# Nanobody mutations against a DUF6843 protein

The surface this nanobody covers, on a DUF6843 domain-containing protein from Bacillales, consists of a β-sheet edge, a neighbouring helix and the loop leading into that helix. All structures and binding outcomes here are computed predictions, and none comes from an assay.

Target sequence: MLIVNSGSPDFRAINYYLPKEFEGCAVILYNQKDASPLTISNDKEIDIIFDENGFFKTSSPKDFGWQSEDDSGYHKANYFSGGTPLAKKDIHSHNSGSYGGDNAEDIQHESISVKTKDACQADLVINIIENNLK

Starting nanobody: QVQLQESGGGLVQPGGSLRLSCAASGRTFGLKFMSWFRQAPGKEREFVAVALLDKPVRFYADSVQGRFTVSRDDAKNTVYLQMNSLKPEDTAVYYCAISAEGGFYSEDAYWGQGTQVTVSS

Backbone model:
Amino acid sequence: MLIVNSGSPDFRAINYYLPKEFEGCAVILYNQKDASPLTISNDKEIDIIFDENGFFKTSSPKDFGWQSEDDSGYHKANYFSGGTPLAKKDIHSHNSGSYGGDNAEDIQHESISVKTKDACQADLVINIIENNLK
Amino acid sequence: QVQLQESGGGLVQPGGSLRLSCAASGRTFGLKFMSWFRQAPGKEREFVAVALLDKPVRFYADSVQGRFTVSRDDAKNTVYLQMNSLKPEDTAVYYCAISAEGGFYSEDAYWGQGTQVTVSS
Repeated sequence: MLIVNSGSPDFRAINYYLPKEFEGCAVILYNQKDASPLTISNDKEIDIIFDENGFFKTSSPKDFGWQSEDDSGYHKANYFSGGTPLAKKDIHSHNSGSYGGDNAEDIQHESISVKTKDACQADLVINIIENNLK
Repeated sequence: QVQLQESGGGLVQPGGSLRLSCAASGRTFGLKFMSWFRQAPGKEREFVAVALLDKPVRFYADSVQGRFTVSRDDAKNTVYLQMNSLKPEDTAVYYCAISAEGGFYSEDAYWGQGTQVTVSS
């Protein structure tokens, strides 16, 4: 008998807290040994709190808290600016990617275009990542 | 000066796989981003994935992360899109693009003609 370990995610939503009046490209960098891990709150939510420049890094992997072997990693996302919910129209894109070779040590990242369409371009995201890998 | 030729599209059942190819010919000097986009009927063209030609960097839209993989064969000037765990929502014309800047949204990209991917039973 094949036993498939499937269940609900350990969390129900990720909350993205952007700085007050932030506009531009926000970037998340995963798998950073010198950063704090993600945690799941008592309300089953993960909080990602960006700094003034729209940057956040964590030692946790991007799939932190995922319970299924589902390829998408899909979850409910809530976006805030200065503690106030952002309108859905203000999030123009939310992309993910990897930096590095094809090995298991690839650095995973996400980029969010806030208020300005095309705020995140791939070359800008690469520059932000490279400046923060020092 | 550069031409792109996509191939590998077709009809596949849900849960199936396809591998798309995009071969670049002509002058590629100064071009850095080879991207995949898709357009479903009645929808705007959307970013799918991009590989850099000069760095080991790849990006994916959230909707395809973990299911699609972009890779390169530099000797053939070819980029591949491996599509696994296909869903009906992946049905679209898939376009290859190459550009010097941007990668996600680029007005200065060169585009291929597209290849149809249909996911249905």

Residues are numbered sequentially along each chain, without an antibody numbering scheme. Binder P56, R58 and Y60, in and just after CDR2, pair backbone to backbone with target G100, S98 and S96. All three CDR loops meet the target helix, which carries A122, D123, V125, I126 and E130. Each candidate is a mutant of the best nanobody so far, called the baseline, and is compared with it.

## F59L

Binder F59, in CDR2, rests against target H109, A122, V125 and I126. True or false: F59L is predicted to bind less tightly than the baseline?

Result: True. No reliable binding pose emerges. Leucine is still hydrophobic, but may be too small to span the space between the target's sheet and helix.

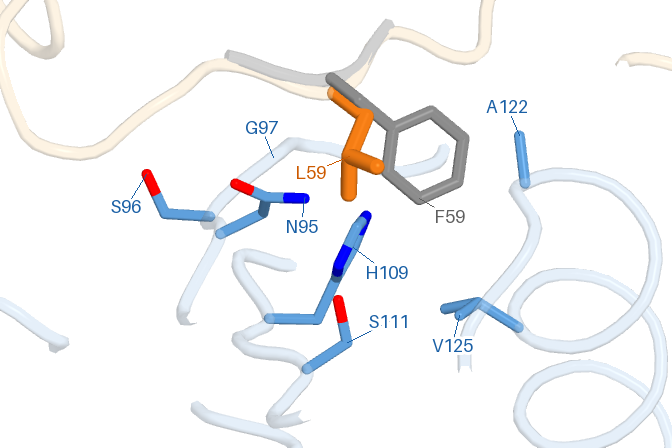
F59L is overlaid on the earlier pose near target H109, A122 and V125, with the old side chain gray, the new one orange and target residues blue. Only one of the repeated predictions is pictured each time, with dashes for its possible hydrogen bonds; the text goes by what most predictions agree on, which may be fewer bonds.

## F104I

Binder F104, in CDR3, lies against target C120, Q121 and A122. Does predicted binding get worse or better with F104I?

Result: Worse, most likely. The candidate cannot be placed confidently on the target. Branched isoleucine is probably a poor substitute for a flat ring.

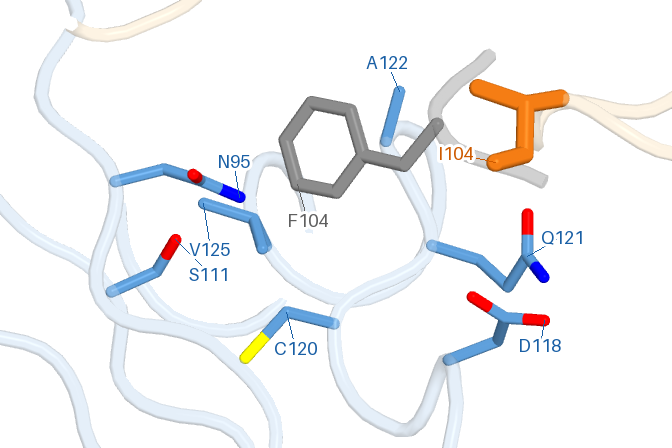
F104I is shown with target N95, C120, Q121 and A122.

## F104Y

Tyrosine adds a hydroxyl to the same ring, next to target C120, Q121 and A122. Does F104Y leave predicted binding unchanged?

Result: No, it goes down, and the pose is again uncertain. The hydroxyl may lack room or a hydrogen-bond partner.

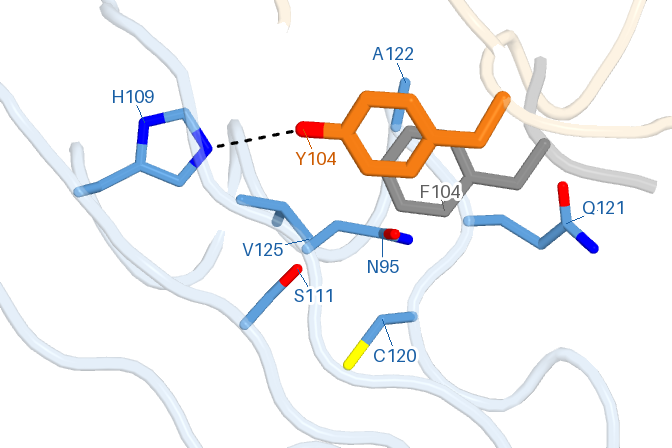
F104Y appears among target N95, S111, C120 and A122.

## G102N

The backbone of binder G102, in CDR3, hydrogen-bonds to target A122 and D123. Is G102N tolerated without loss of predicted affinity?

Result: No, modelled affinity falls, and no dependable pose is found. Glycine may permit a backbone shape or close approach that asparagine hinders.

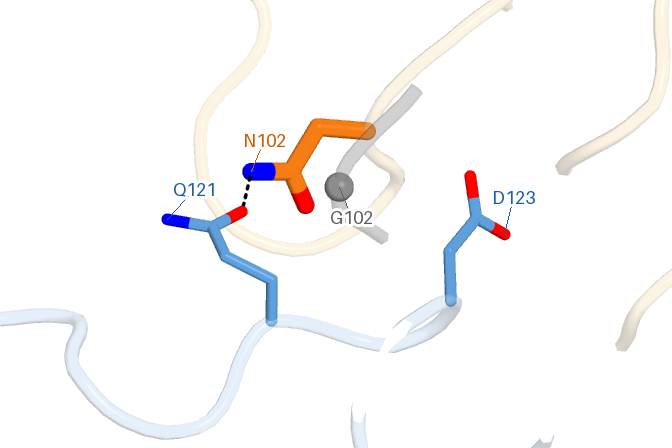
G102N is drawn beside target Q121 and D123.

## V57A

Binder V57, in CDR2, touches target Y99 and I126. What is your verdict on V57A: a help, a hindrance, or neither?

Result: A large help to predicted binding, and V57A enters the baseline. Alanine keeps the same neighbours, while the backbone of binder F104 gains a hydrogen bond to target Q121. The smaller side chain may let the whole nanobody settle closer.

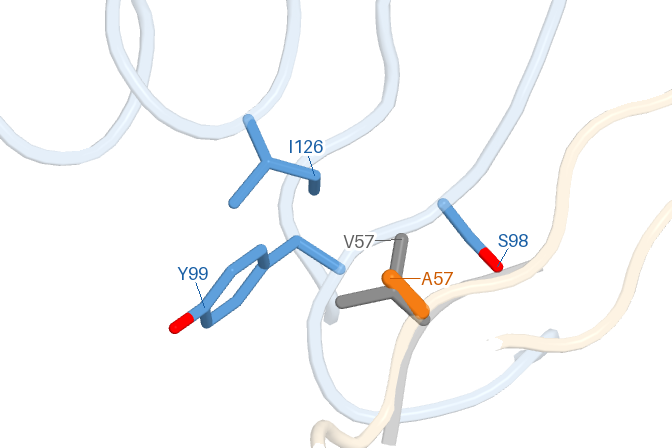
V57A is shown with target S98, Y99 and I126.

## Y105N and D108G

In CDR3, binder Y105 leans on target D118 and hydrogen-bonds through its backbone to Q121. Binder D108 has no lasting contact with the target. Do Y105N and D108G together give the target a stronger partner?

Result: Yes, a stronger one is predicted, and both join the baseline. N105 keeps the backbone bond and rests on target Q121 instead of D118, while binder G108 remains unengaged. This candidate alone cannot divide the credit.

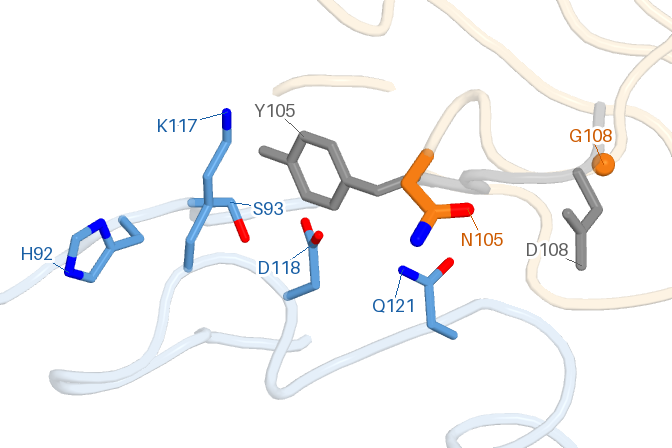
Y105N and D108G appear with target K117, D118 and Q121.

## N105Y

Binder N105 touches and hydrogen-bonds to target Q121. True or false: restoring tyrosine, with binder G108 retained, is predicted to loosen binding?

Result: True. Tyrosine reaches target D118 and Q121 but loses the hydrogen bond. The backbone bond from binder F104 to target Q121 also goes, as does that from binder G102 to the backbone of target D123. This reversal shows that asparagine itself contributes, perhaps by letting CDR3 sit snugly.

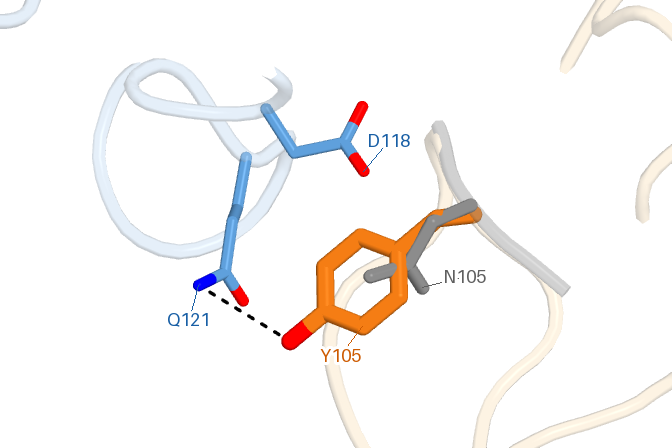
N105Y is drawn with target D118 and Q121.

## G103E

Binder G103 only grazes target Q121 and A122. Can you tell whether predicted binding gets worse or better with G103E?

Result: Worse, most likely. Glutamate contacts target A122 and bonds to its backbone, and binder K32 gains a salt bridge with target D123. However, binder G102 stops pairing with the backbone of target A122 and D123, and binder F33 leaves D123. The new contacts apparently cannot repay those losses.

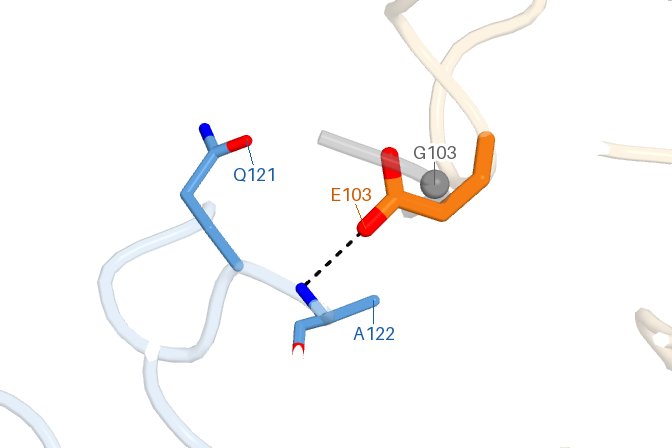
G103E is shown beside target Q121 and A122.

## F104N

Binder F104 now nestles among target N95, C120, Q121 and A122, with a backbone bond to Q121. Does F104N leave binding unchanged?

Result: No, predicted binding drops sharply. Asparagine keeps its hold on target Q121 and A122 and bonds to the backbone of C120, but no longer lies against N95 or C120. A hydrogen bond seems a poor exchange for the ring's broad nonpolar surface.

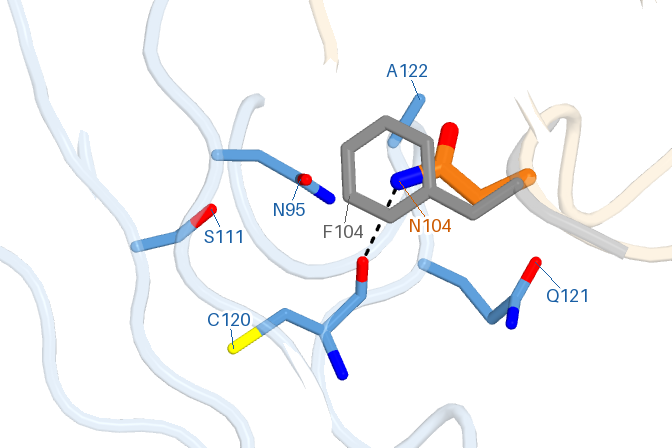
F104N appears among target N95, C120, Q121 and A122.

## L52F

Binder L52, in CDR2, lightly brushes target A122 and I126. Is L52F tolerated without loss of affinity?

Result: No, the predicted loss is large. Phenylalanine presses on both residues, but binder G102 loses its hydrogen bonding to target D123, and binder F104 leaves target N95. The added bulk probably props the nanobody away from the helix.

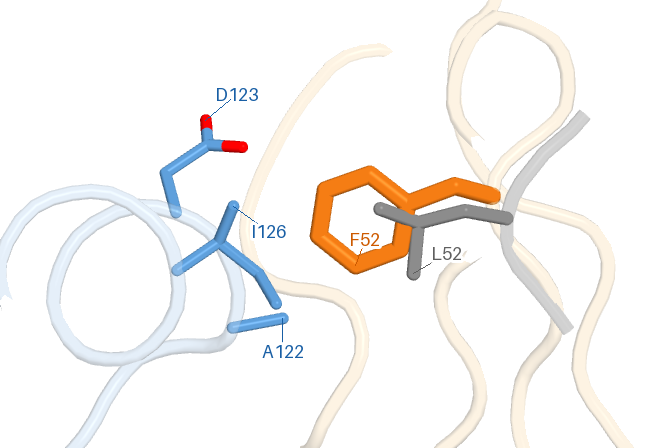
L52F is drawn with target A122, D123 and I126.

## F104L

The ring of binder F104 meets target N95, C120, Q121 and A122. Is F104L a help, a hindrance, or neither?

Result: A hindrance to predicted binding. Leucine reaches only target Q121 and A122, and CDR3 loses backbone hydrogen bonds to target Q121 and D123. The ring probably both fills its site and positions the surrounding loop.

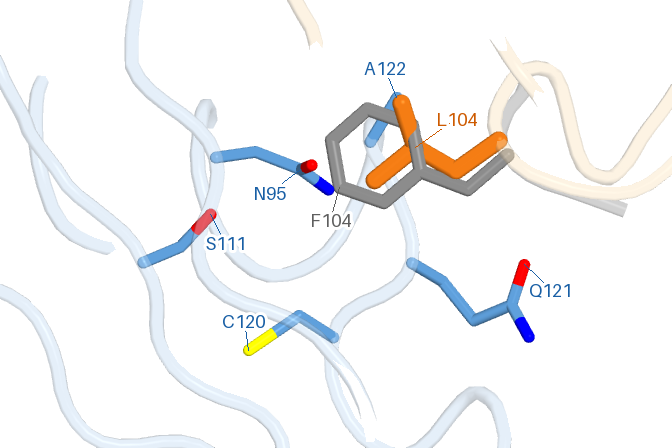
F104L is shown with target N95, C120, Q121 and A122.

## N105V

Binder N105 sits against target Q121 and bonds to it through the backbone. Does N105V give the target a stronger partner than the baseline?

Result: No, a weaker one is predicted. Valine touches target D118 and Q121 but sheds the same hydrogen bonds as tyrosine. Since valine is small, asparagine's advantage may lie in polarity or backbone preference more than size.

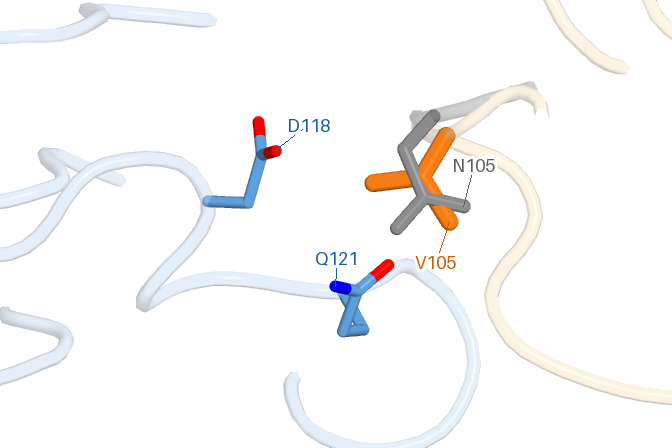
N105V appears beside target D118 and Q121.

## F33S and K55S

Binder F33, in CDR1, covers target A122 and D123, while binder K55, in CDR2, forms a salt bridge with target E130. True or false: serine at both positions is predicted to weaken binding?

Result: True, and by a wide margin. No trustworthy pose emerges. Serine supplies neither a ring nor a charge, and either absence could be responsible.

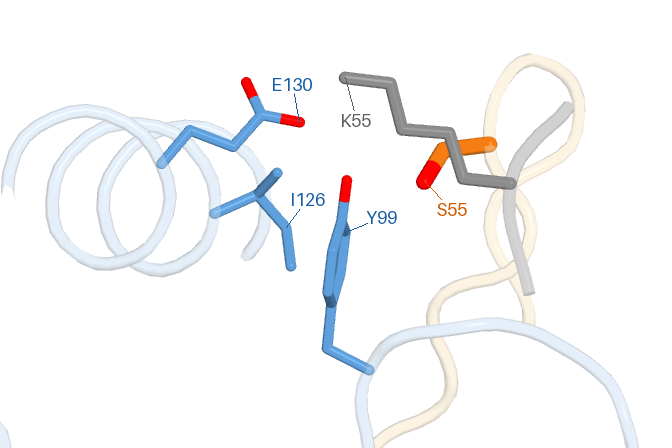
K55S is drawn with target Y99, I126 and E130.

## L52T

Binder L52 makes only glancing contact with target A122 and I126. Does predicted binding get worse or better with L52T?

Result: Better, most likely, so L52T joins the baseline. Threonine just skims target I126, while binder K55 and P56 gain close contact with target E130 and Y99, respectively. A smaller residue here may let its neighbours move in.

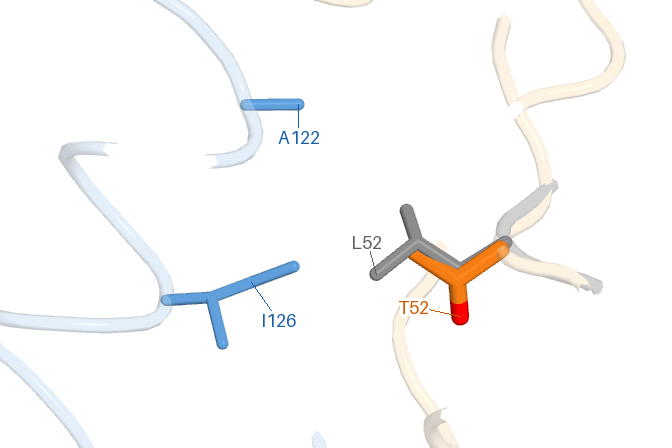
L52T is shown near target A122 and I126.

## G102P and F104I

Binder G102 bonds to the backbone of target A122 and D123, and binder F104 contacts target N95, C120, Q121 and A122. Do G102P and F104I leave binding unchanged?

Result: No, computed binding falls steeply. Proline touches target Q121 and D123 without hydrogen bonding, consistent with its lack of a backbone NH. Isoleucine reaches only target A122, and binder F33 loses target D123. F104I is unfavourable alone in the starting design, so proline's share is unclear.

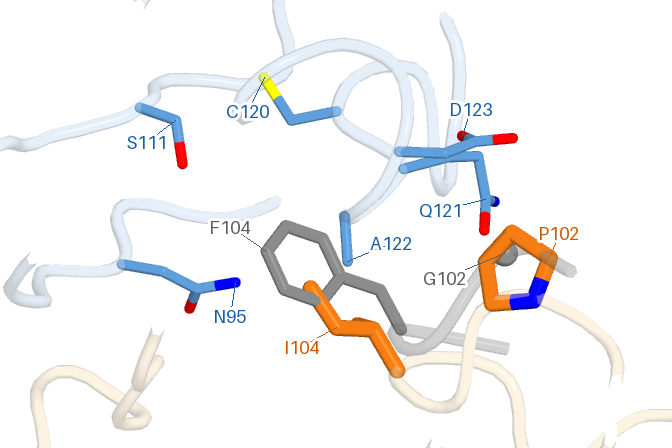
G102P and F104I appear with target C120, Q121, A122 and D123.

## F33D and F59Y

Binder F33 lies on target A122 and D123, and binder F59 on target H109, A122, V125 and I126. Are F33D and F59Y tolerated without loss of affinity?

Result: No, predicted affinity is far lower, with no convincing pose. Aspartate may repel target D123, or tyrosine may bury its hydroxyl unfavourably, but the effects cannot be separated.

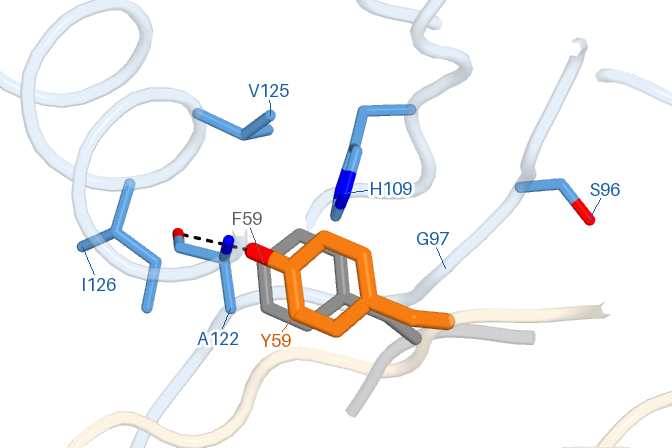
F59Y is drawn among target H109, A122, V125 and I126.

## T52I and F104M

Binder T52 scarcely reaches target I126, while binder F104 meets target N95, C120, Q121 and A122. What is your verdict on T52I with F104M: help, hindrance, or neither?

Result: A hindrance to predicted binding. Isoleucine engages target I126, while methionine loses target N95 and the backbone bond to Q121. Despite some gains elsewhere, binder G102 stops pairing with the backbone of target D123. Added bulk, the missing ring or both may be the cause.

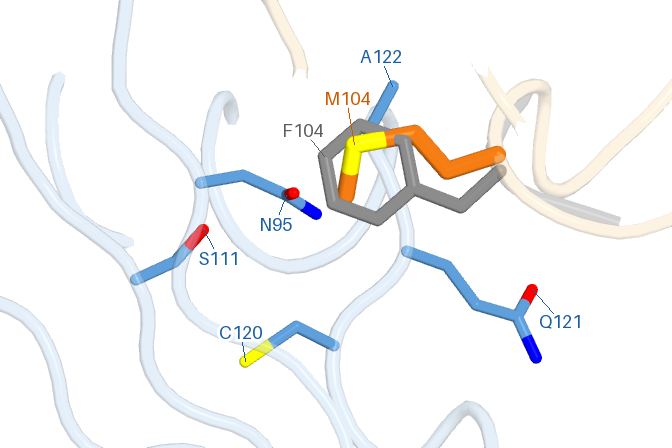
F104M is shown with target N95, C120, Q121 and A122.

## V50I

Binder V50, in CDR2, has marginal contact with target A122. Does V50I give the target a stronger partner?

Result: No, a roughly equivalent one is predicted, and the baseline keeps valine. Isoleucine remains marginal. Binder G102 loses its backbone pairing, while binder R58 and N105 gain contacts with target H109 and D118, respectively. These changes may offset each other.

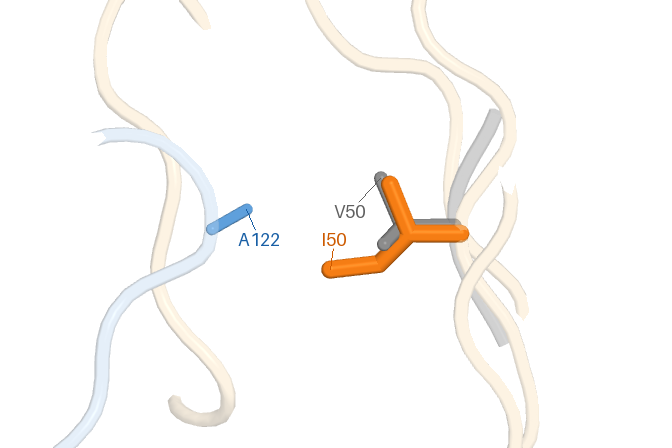
V50I appears beside target A122.

## What this target wants from a binder

The best design carries L52T, V57A, Y105N and D108G. It is predicted to bind far better than the starting nanobody, with a confidently modelled interface.

Final sequence: QVQLQESGGGLVQPGGSLRLSCAASGRTFGLKFMSWFRQAPGKEREFVAVATLDKPARFYADSVQGRFTVSRDDAKNTVYLQMNSLKPEDTAVYYCAISAEGGFNSEGAYWGQGTQVTVSS

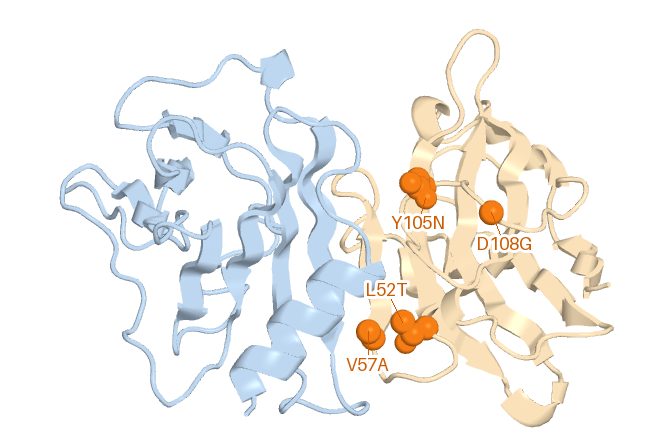
The final complex shows the target in pale blue, the binder in pale orange and the mutated side chains as orange spheres.

The predictions favor a binder that pairs its backbone with the target's sheet edge through positions 56, 58 and 60, and with the start of the helix through glycine at 102. Phenylalanine is preferred at binder 59, between sheet and helix, and at 104, beside target N95 and C120 to A122. Binder F33 and K55 are worth keeping, although the evidence comes only from paired mutations.

Around these anchors, the predictions favor small residues facing target I126, namely alanine at binder 57 and threonine at 52, and asparagine at 105 against target Q121. Binder G108 has no demonstrated benefit of its own.

The changes to avoid in the binder are replacing the phenylalanines, adding bulk at 52, putting tyrosine or valine at 105, and giving 102 or 103 side chains like those tried. In these models, extra side-chain contact brings no net gain when it costs CDR3 its backbone hydrogen bonds.